Side-chain substitutions in a nanobody directed at a plastocyanin-like domain-containing protein

Target, a plastocyanin-like domain-containing protein: MSMRAFSPSNSTKNIVVSAASQRVNVVNRNSPVTVRIVNNGIATVWLNFGDATVTASLSTSLPIGPGVHEVLTLSPGQDGNLYIAAIAAAATGTIYFTPGEGL

Starting binder, a 118-residue nanobody: QVQLQESGGGLVQPGGSLRLSCIASGRTSDIIFVGWFRQVPGKERTFVSGIYLSDDRRYYVNSVKGRFTISRDRAKNTVYLQMNSLKPEDTAVYYCAAFLRYSIGFYWGQGTQVTVSS

Backbone model:
Amino acid sequence: MSMRAFSPSNSTKNIVVSAASQRVNVVNRNSPVTVRIVNNGIATVWLNFGDATVTASLSTSLPIGPGVHEVLTLSPGQDGNLYIAAIAAAATGTIYFTPGEGL
Amino acid sequence: QVQLQESGGGLVQPGGSLRLSCIASGRTSDIIFVGWFRQVPGKERTFVSGIYLSDDRRYYVNSVKGRFTISRDRAKNTVYLQMNSLKPEDTAVYYCAAFLRYSIGFYWGQGTQVTVSS
């Protein structure tokens, strides 16, 4: 598909990222969800995805570079909740997560 | 399902070079990111380098910048890690890992041993 438009469907969540893993409940949905991710900080942010116990680590998480935005399609857990955890090597800016639909 | 097979490890002197390969099979069209991680016995696996397949955006941990280069061959579904100027602290099992669309975690290869010693 040559063209894609992201359509937000829920409010934006955020994490003020630090060297301690923090998480946020991004959406509750019983089907795959598209999430727009915007790293508004100056350092790479490492993300992990899961349930209410998820943690992020510099050792096993997905990197999102400074100023980068990504759109990922993720599967919520069995209870429909999708949590995203974030960490960086040191305190940095805020990373934003907007659930929605992408075509 | 994705399966990943690493190769290219071995024994090398300090200052030497090795090229690791990671060949992917199965649902390869869903892969969005491939990373190399390494593990020393008794320690956590740590990130080394990775590449986003959509735009070839590359990431490196600071200790390998300027020495390691990640690249890929789209036709062969293969990601490479060129490791130059190897040091004893690079000794580890190196794992290839893939992050897929619709997943919440990485799929992991079985690992390849890299040993740097005089």

The site comprised target strand residues including Trp46, Phe49, Leu62 to Ile64 and Val68 to Leu74, with loop residues Pro32, Ser59 to Ser61, Gly65 and Ser75. Numbering is sequential along each chain, not by an antibody scheme. All structures and binding effects described here were computed, not measured. Each variant was made from the parent, the best design up to that point, and every substitution refers to the binder.

Phe33Tyr + Tyr59Lys + Ser103Arg + Ile104Leu altered all three binding loops (CDRs). Phe33 had rested on target Leu62 and Pro63, Tyr59 on Pro63 and Gly65, and Ile104 on Phe49, while Ser103 grazed Thr73 and Leu74. With these substitutions, the binder was expected to bind far less tightly. It could not be placed reliably, and no single change could be blamed.

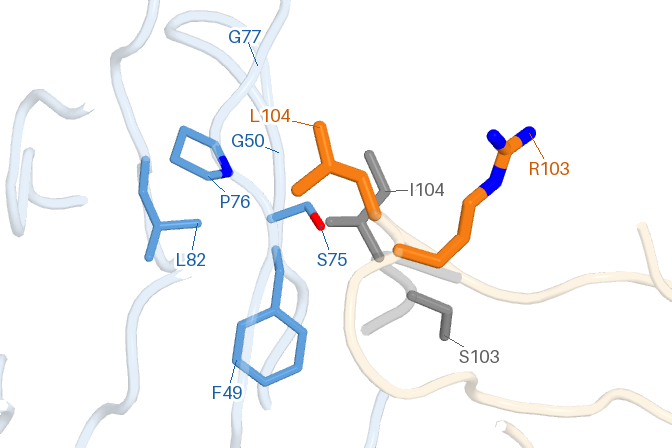
Ile104Leu and Ser103Arg near target Phe49, Ser75 and Leu82, with old side chains gray, new ones orange and target residues blue. Dashes in these pictures mark polar contacts in a single prediction; the discussion ignores those that don't recur across predictions.

Ile32Trp replaced a CDR1 residue that only brushed target Leu72. The binder bearing it greatly underperformed the parent in the prediction. No dependable pose emerged, possibly because the indole was too bulky for this position.

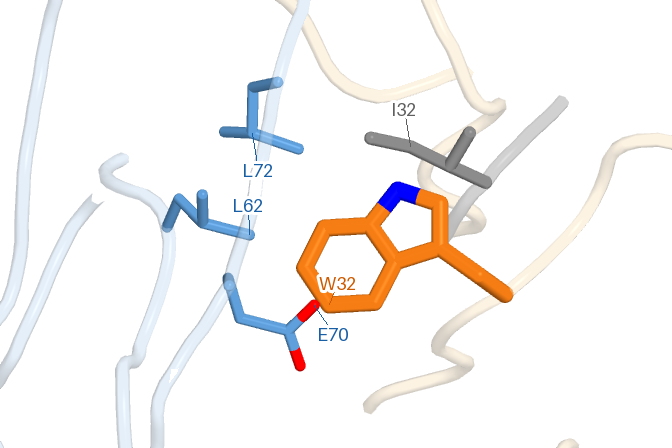
Ile32Trp with target Leu62, Glu70 and Leu72.

Phe33Trp + Phe99Leu + Arg101Tyr + Tyr102His came next. Phe33 and Phe99 had shared target Leu62, and Arg101 grazed Thr73. Tyr102 lay against target Pro32 and Thr73, with backbone hydrogen bonds to Thr73 and Ser75. This variant was predicted to engage the target far less strongly than the parent. Its placement was uncertain, leaving the cause unresolved.

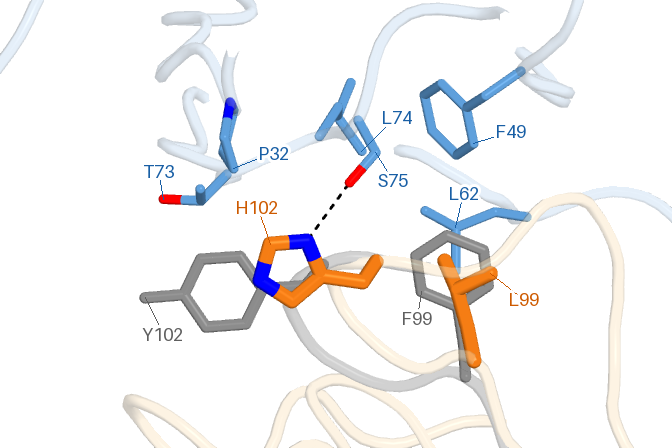
Tyr102His and Phe99Leu with target Pro32, Phe49, Leu62 and Thr73.

Ile32Gln returned to the light contact with target Leu72. It left the nanobody a stronger predicted binder and was carried forward. Gln32 settled against Leu72 and hydrogen-bonded to the target's Thr73 backbone, suggesting that a slender side chain with an amide tip suited this strand. Binder Phe47 also gained a backbone bond to target Ser59, while binder Asp55 now sat near the like-charged target Glu70.

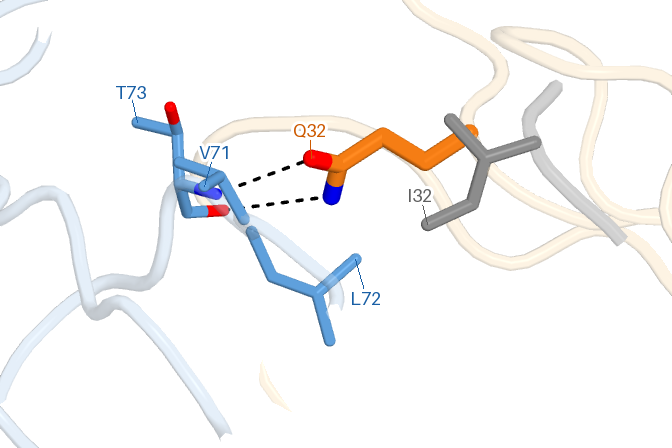
Ile32Gln with target Val71, Leu72 and Thr73.

Asp55Lys + Phe99Ile + Tyr102His + Ile104Leu changed that aspartate and three CDR3 residues, which had covered target Phe49, Leu62, Leu74, Pro32 and Thr73. The modelled interface bound about as well as before, and the parent was kept. Lys55 only skimmed target His69, Ile99 made little contact, His102 retained just the bond to Ser75, and Leu104 shifted to Ser75. Relief of charge repulsion may have offset the lost packing.

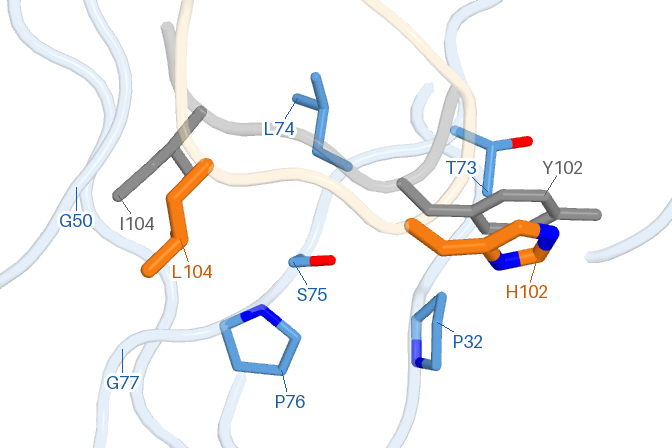
Tyr102His and Ile104Leu with target Pro32, Thr73, Leu74 and Ser75.

Phe106Arg replaced a CDR3 ring in slight contact with target Thr60 and Ser61. With it, the binder was expected to bind far less tightly. No reliable pose was found, and the old residue's sparse contacts did not explain so large a loss.

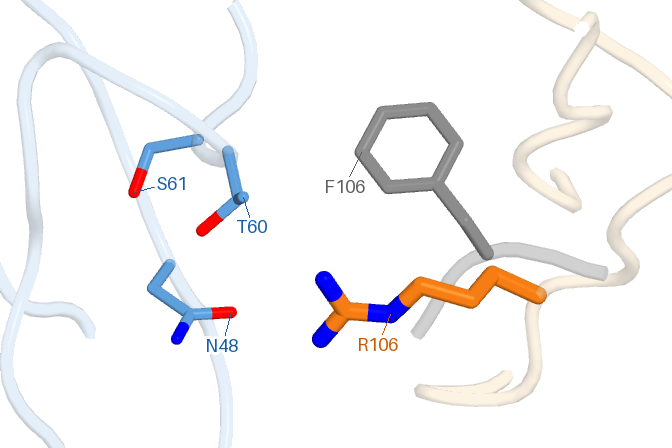
Phe106Arg, laid onto the parent's pose, with target Asn48, Thr60 and Ser61.

Tyr102Thr exchanged the ring lying against target Pro32 and Thr73. The binder bearing it was predicted to fall far short of the parent. Thr102 kept the bond to target Ser75 but lost the packing and the backbone pairing with Thr73. A ring may be needed here, although histidine had lost the same contacts without a net penalty in a combined variant.

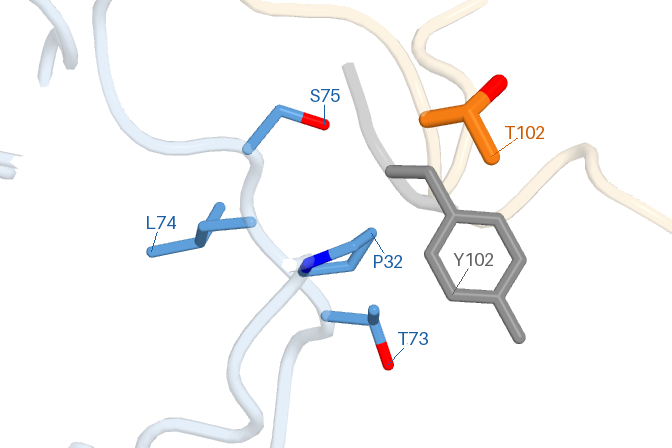
Tyr102Thr with target Pro32, Thr73, Leu74 and Ser75.

Gln32Tyr + Tyr52Gln + Asp55Gly + Tyr102Phe involved both residues bonded to target Thr73, the aspartate near Glu70, and Tyr52, which contacted Leu62, Glu70 and the Pro63 backbone. This variant was predicted to engage the target far less strongly and could not be positioned with confidence. A large ring at position 32 recalled Ile32Trp, but its effect was not isolated.

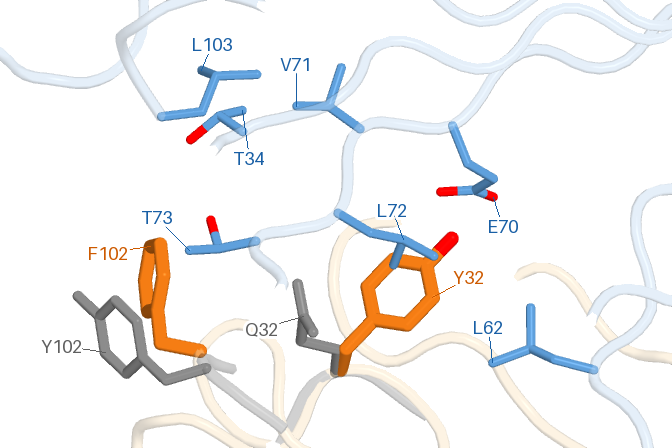
Gln32Tyr and Tyr102Phe, laid onto the parent's pose, with target Leu62, Glu70, Leu72 and Thr73.

Gln32Glu put a carboxylate in place of the amide that met target Leu72 and the Thr73 backbone. It left the nanobody a much weaker predicted binder. Glu32 made only glancing contact with both. Glutamate matches glutamine in size but cannot donate a hydrogen bond to a backbone carbonyl, and its charge is costly to bury, which probably explained the difference.

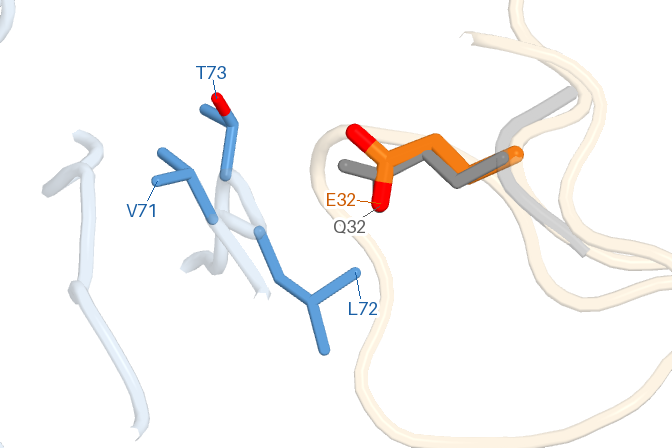
Gln32Glu with target Val71, Leu72 and Thr73.

Asp55Thr changed the acidic CDR2 residue beside target Glu70. The modelled interface bound better, and the variant became the parent. Thr55 itself made little contact with Glu70, while binder Arg57 gained a hydrogen bond to the target's His69 backbone. Removing the repulsion between two carboxylates was the likely benefit.

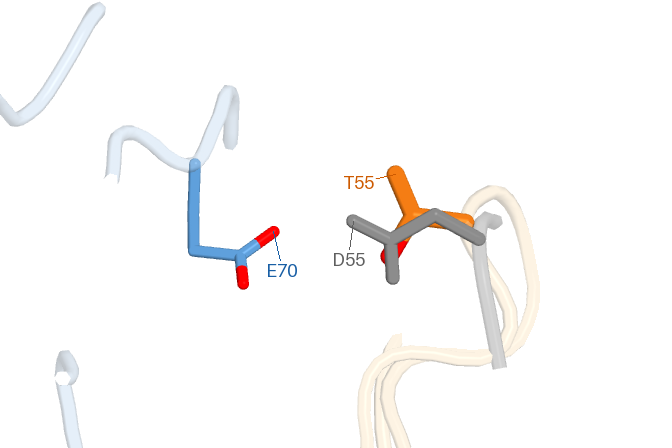
Asp55Thr with target Glu70.

Val34Thr + Arg57Ile + Tyr102Phe + Ile104Thr followed. Val34 had no steady contact, whereas Arg57 met target Val68 and His69 and formed a salt bridge with Glu70. Tyr102 lay against target Pro32 and Thr73, and Ile104 against Phe49. The binder was expected to bind about as tightly, and the parent stayed. Phe102 and Thr104 preserved the packing, suggesting that the tyrosine hydroxyl was dispensable. Ile57 kept only Val68, but a new hydrogen bond from Thr55 to Glu70 may have compensated.

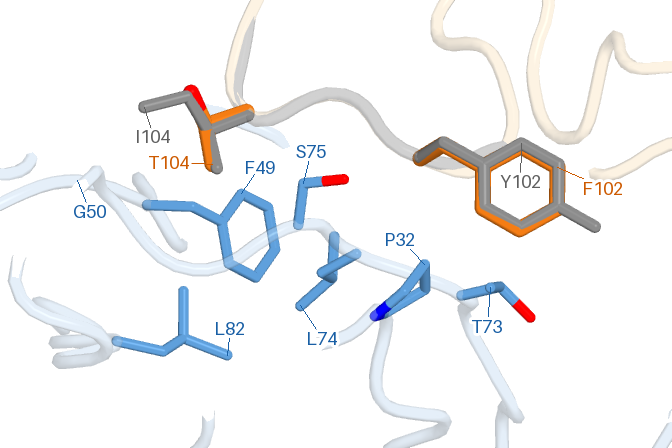
Tyr102Phe and Ile104Thr with target Pro32, Phe49, Thr73 and Leu74.

In Leu53Phe + Phe99Leu + Tyr102Phe + Phe106Arg, Leu53 had lacked a steady contact. Phe99 had covered target Phe49, Leu62 and Leu74, Tyr102 met Pro32 and Thr73, and Phe106 grazed Thr60 and Leu62. The binder bearing them outperformed the parent in the prediction, and all four were retained. Phe53 stayed clear of the target, Leu99 moved to Leu72, and Phe102 kept the tyrosine's contacts. Arg106 lay along target Leu62 and bonded to the Thr60 backbone. Because Phe106Arg alone had fared badly in an earlier parent, its fit evidently depended on context, perhaps on room freed by Leu99.

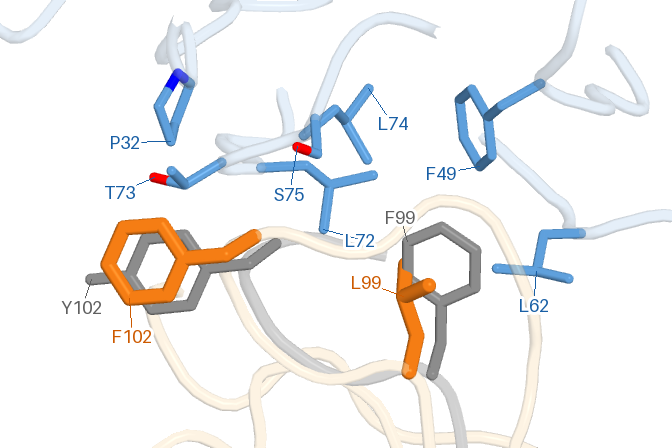
Tyr102Phe and Phe99Leu with target Pro32, Phe49, Leu62, Leu72 and Thr73.

Phe33Leu + Tyr52Phe + Leu99Trp + Ser103Val altered residues that touched, respectively, target Leu62; Pro63, Glu70 and Leu72; Leu72; and, lightly, Thr73 to Ser75. This variant was predicted to engage the target far less strongly. Leu33 and Phe52 still packed, and Val103 skimmed Ser75, but Trp99 made no steady contact and binder Phe102 lost its backbone pairing with Thr73. The large indole may have displaced CDR3, though it was not tested alone.

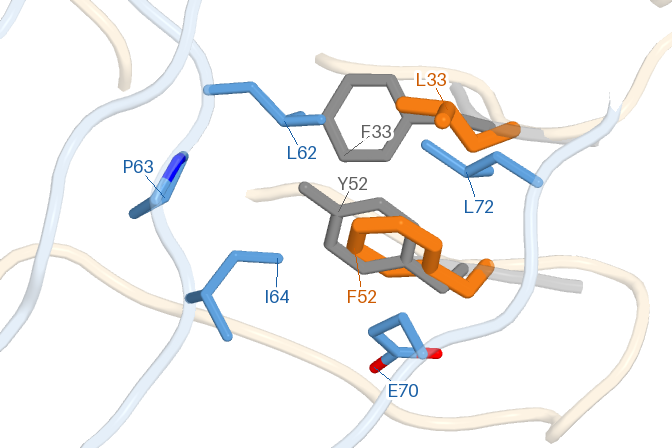
Tyr52Phe and Phe33Leu with target Leu62, Pro63, Glu70 and Leu72.

Ser103Met + Gly105His changed two CDR3 residues, the first grazing target Thr73 to Ser75 and the second lacking steady contact. The pair left the nanobody a stronger predicted binder and was carried forward. Neither residue gained contacts, so the interface offered no explanation for the improvement.

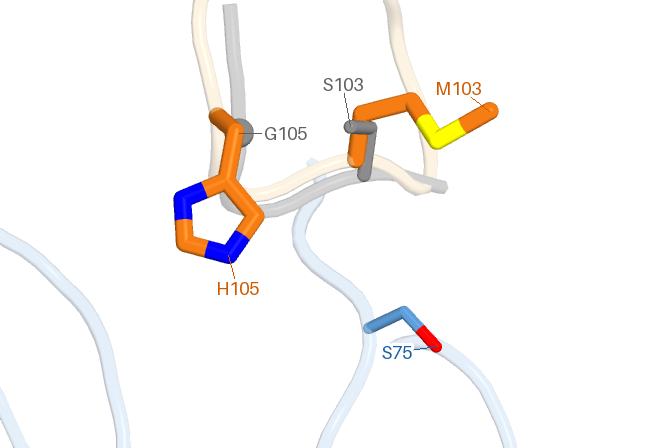
Ser103Met and Gly105His with target Ser75.

Tyr52Phe removed the hydroxyl from a residue that bonded to the target's Pro63 backbone and lay against Glu70 and Leu72. The modelled interface bound about as well, and tyrosine was kept. Phe52 lost the bond but added contact with target Leu62 and Ile64, apparently an even trade. This substitution was therefore unlikely to have caused the earlier combination's loss by itself.

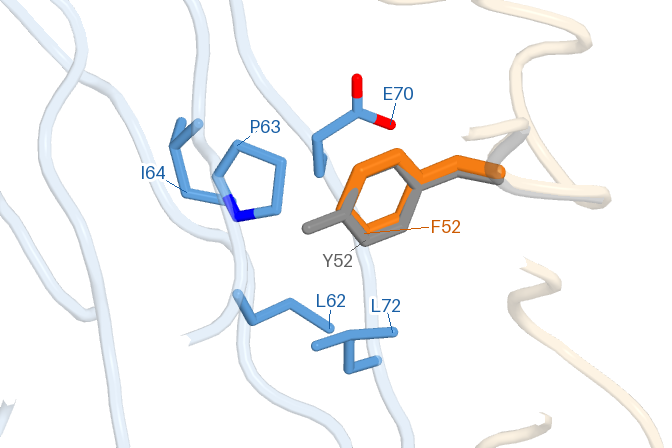
Tyr52Phe with target Leu62, Pro63, Ile64, Glu70 and Leu72.

Tyr52Gly + Ser54Arg + Arg101Lys + Ile104Leu replaced the same tyrosine, a serine grazing target Val71, an arginine bonded to Thr73, and an isoleucine against Phe49 and Leu74. With these, the binder was expected to bind far less tightly. Arg54 reached Val71 and bonded to Thr73, but Gly52 made almost no contact, Lys101 lost the hydrogen bond and Leu104 lost Phe49. Binder Arg57 and Tyr59 also lost their bonds to target Glu70 and Gly65, suggesting that the missing ring had supported CDR2.

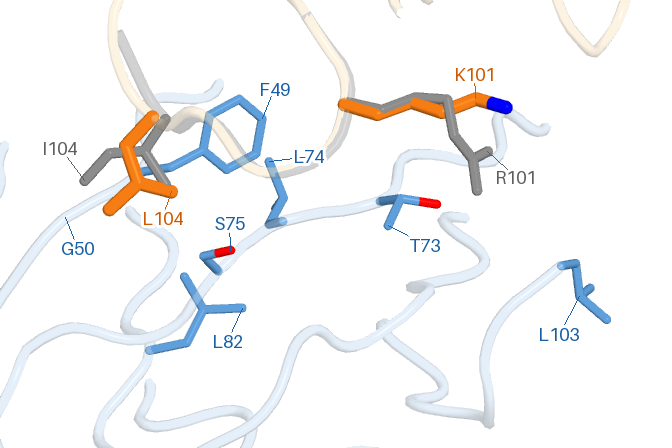
Ile104Leu and Arg101Lys with target Phe49, Thr73 and Leu74.

The best design carried Ile32Gln + Leu53Phe + Asp55Thr + Phe99Leu + Tyr102Phe + Ser103Met + Gly105His + Phe106Arg. It was predicted to bind far better than the start, with a confidently modelled interface.

Final binder: QVQLQESGGGLVQPGGSLRLSCIASGRTSDIQFVGWFRQVPGKERTFVSGIYFSTDRRYYVNSVKGRFTISRDRAKNTVYLQMNSLKPEDTAVYYCAALLRFMIHRYWGQGTQVTVSS

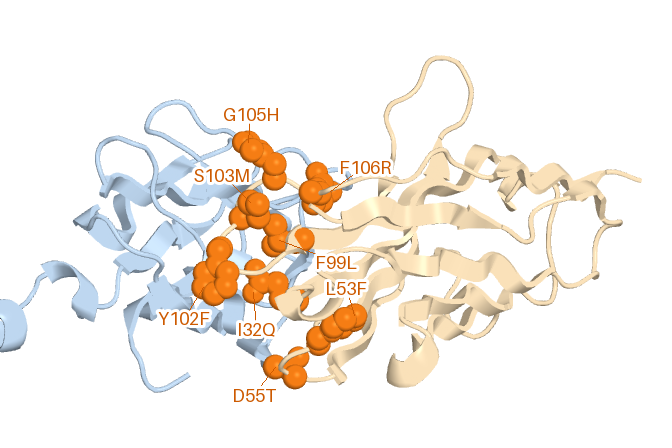
The final complex, with the target pale blue, the binder pale orange and side chains that differ from the start as orange spheres.

Overall, the predictions favored a binder that covered the target's hydrophobic strands and hydrogen-bonded to their exposed backbone. At target Leu72 and Thr73, they favored a neutral amide at binder position 32 and a ring at 102, with or without a hydroxyl. Near target Glu70, they favored neutral threonine over aspartate at 55, and either tyrosine or phenylalanine served at 52. Binder Arg57 and Tyr59 completed that polar patch, although the salt bridge could be lost in one combination without net cost.

Binder Phe33, Leu99 and Ile104 covered target Leu62, Leu72, Phe49 and Leu74, framework Phe47 covered Trp46 and Pro63, and Arg101 bonded to Thr73. Arg106 suited target Thr60 only alongside other changes. The predictions argued against tryptophan or glutamate at binder position 32, threonine at 102 and an acid beside target Glu70. Less certainly, because the evidence came from combined variants, they also disfavored glycine at 52 and tryptophan at 99.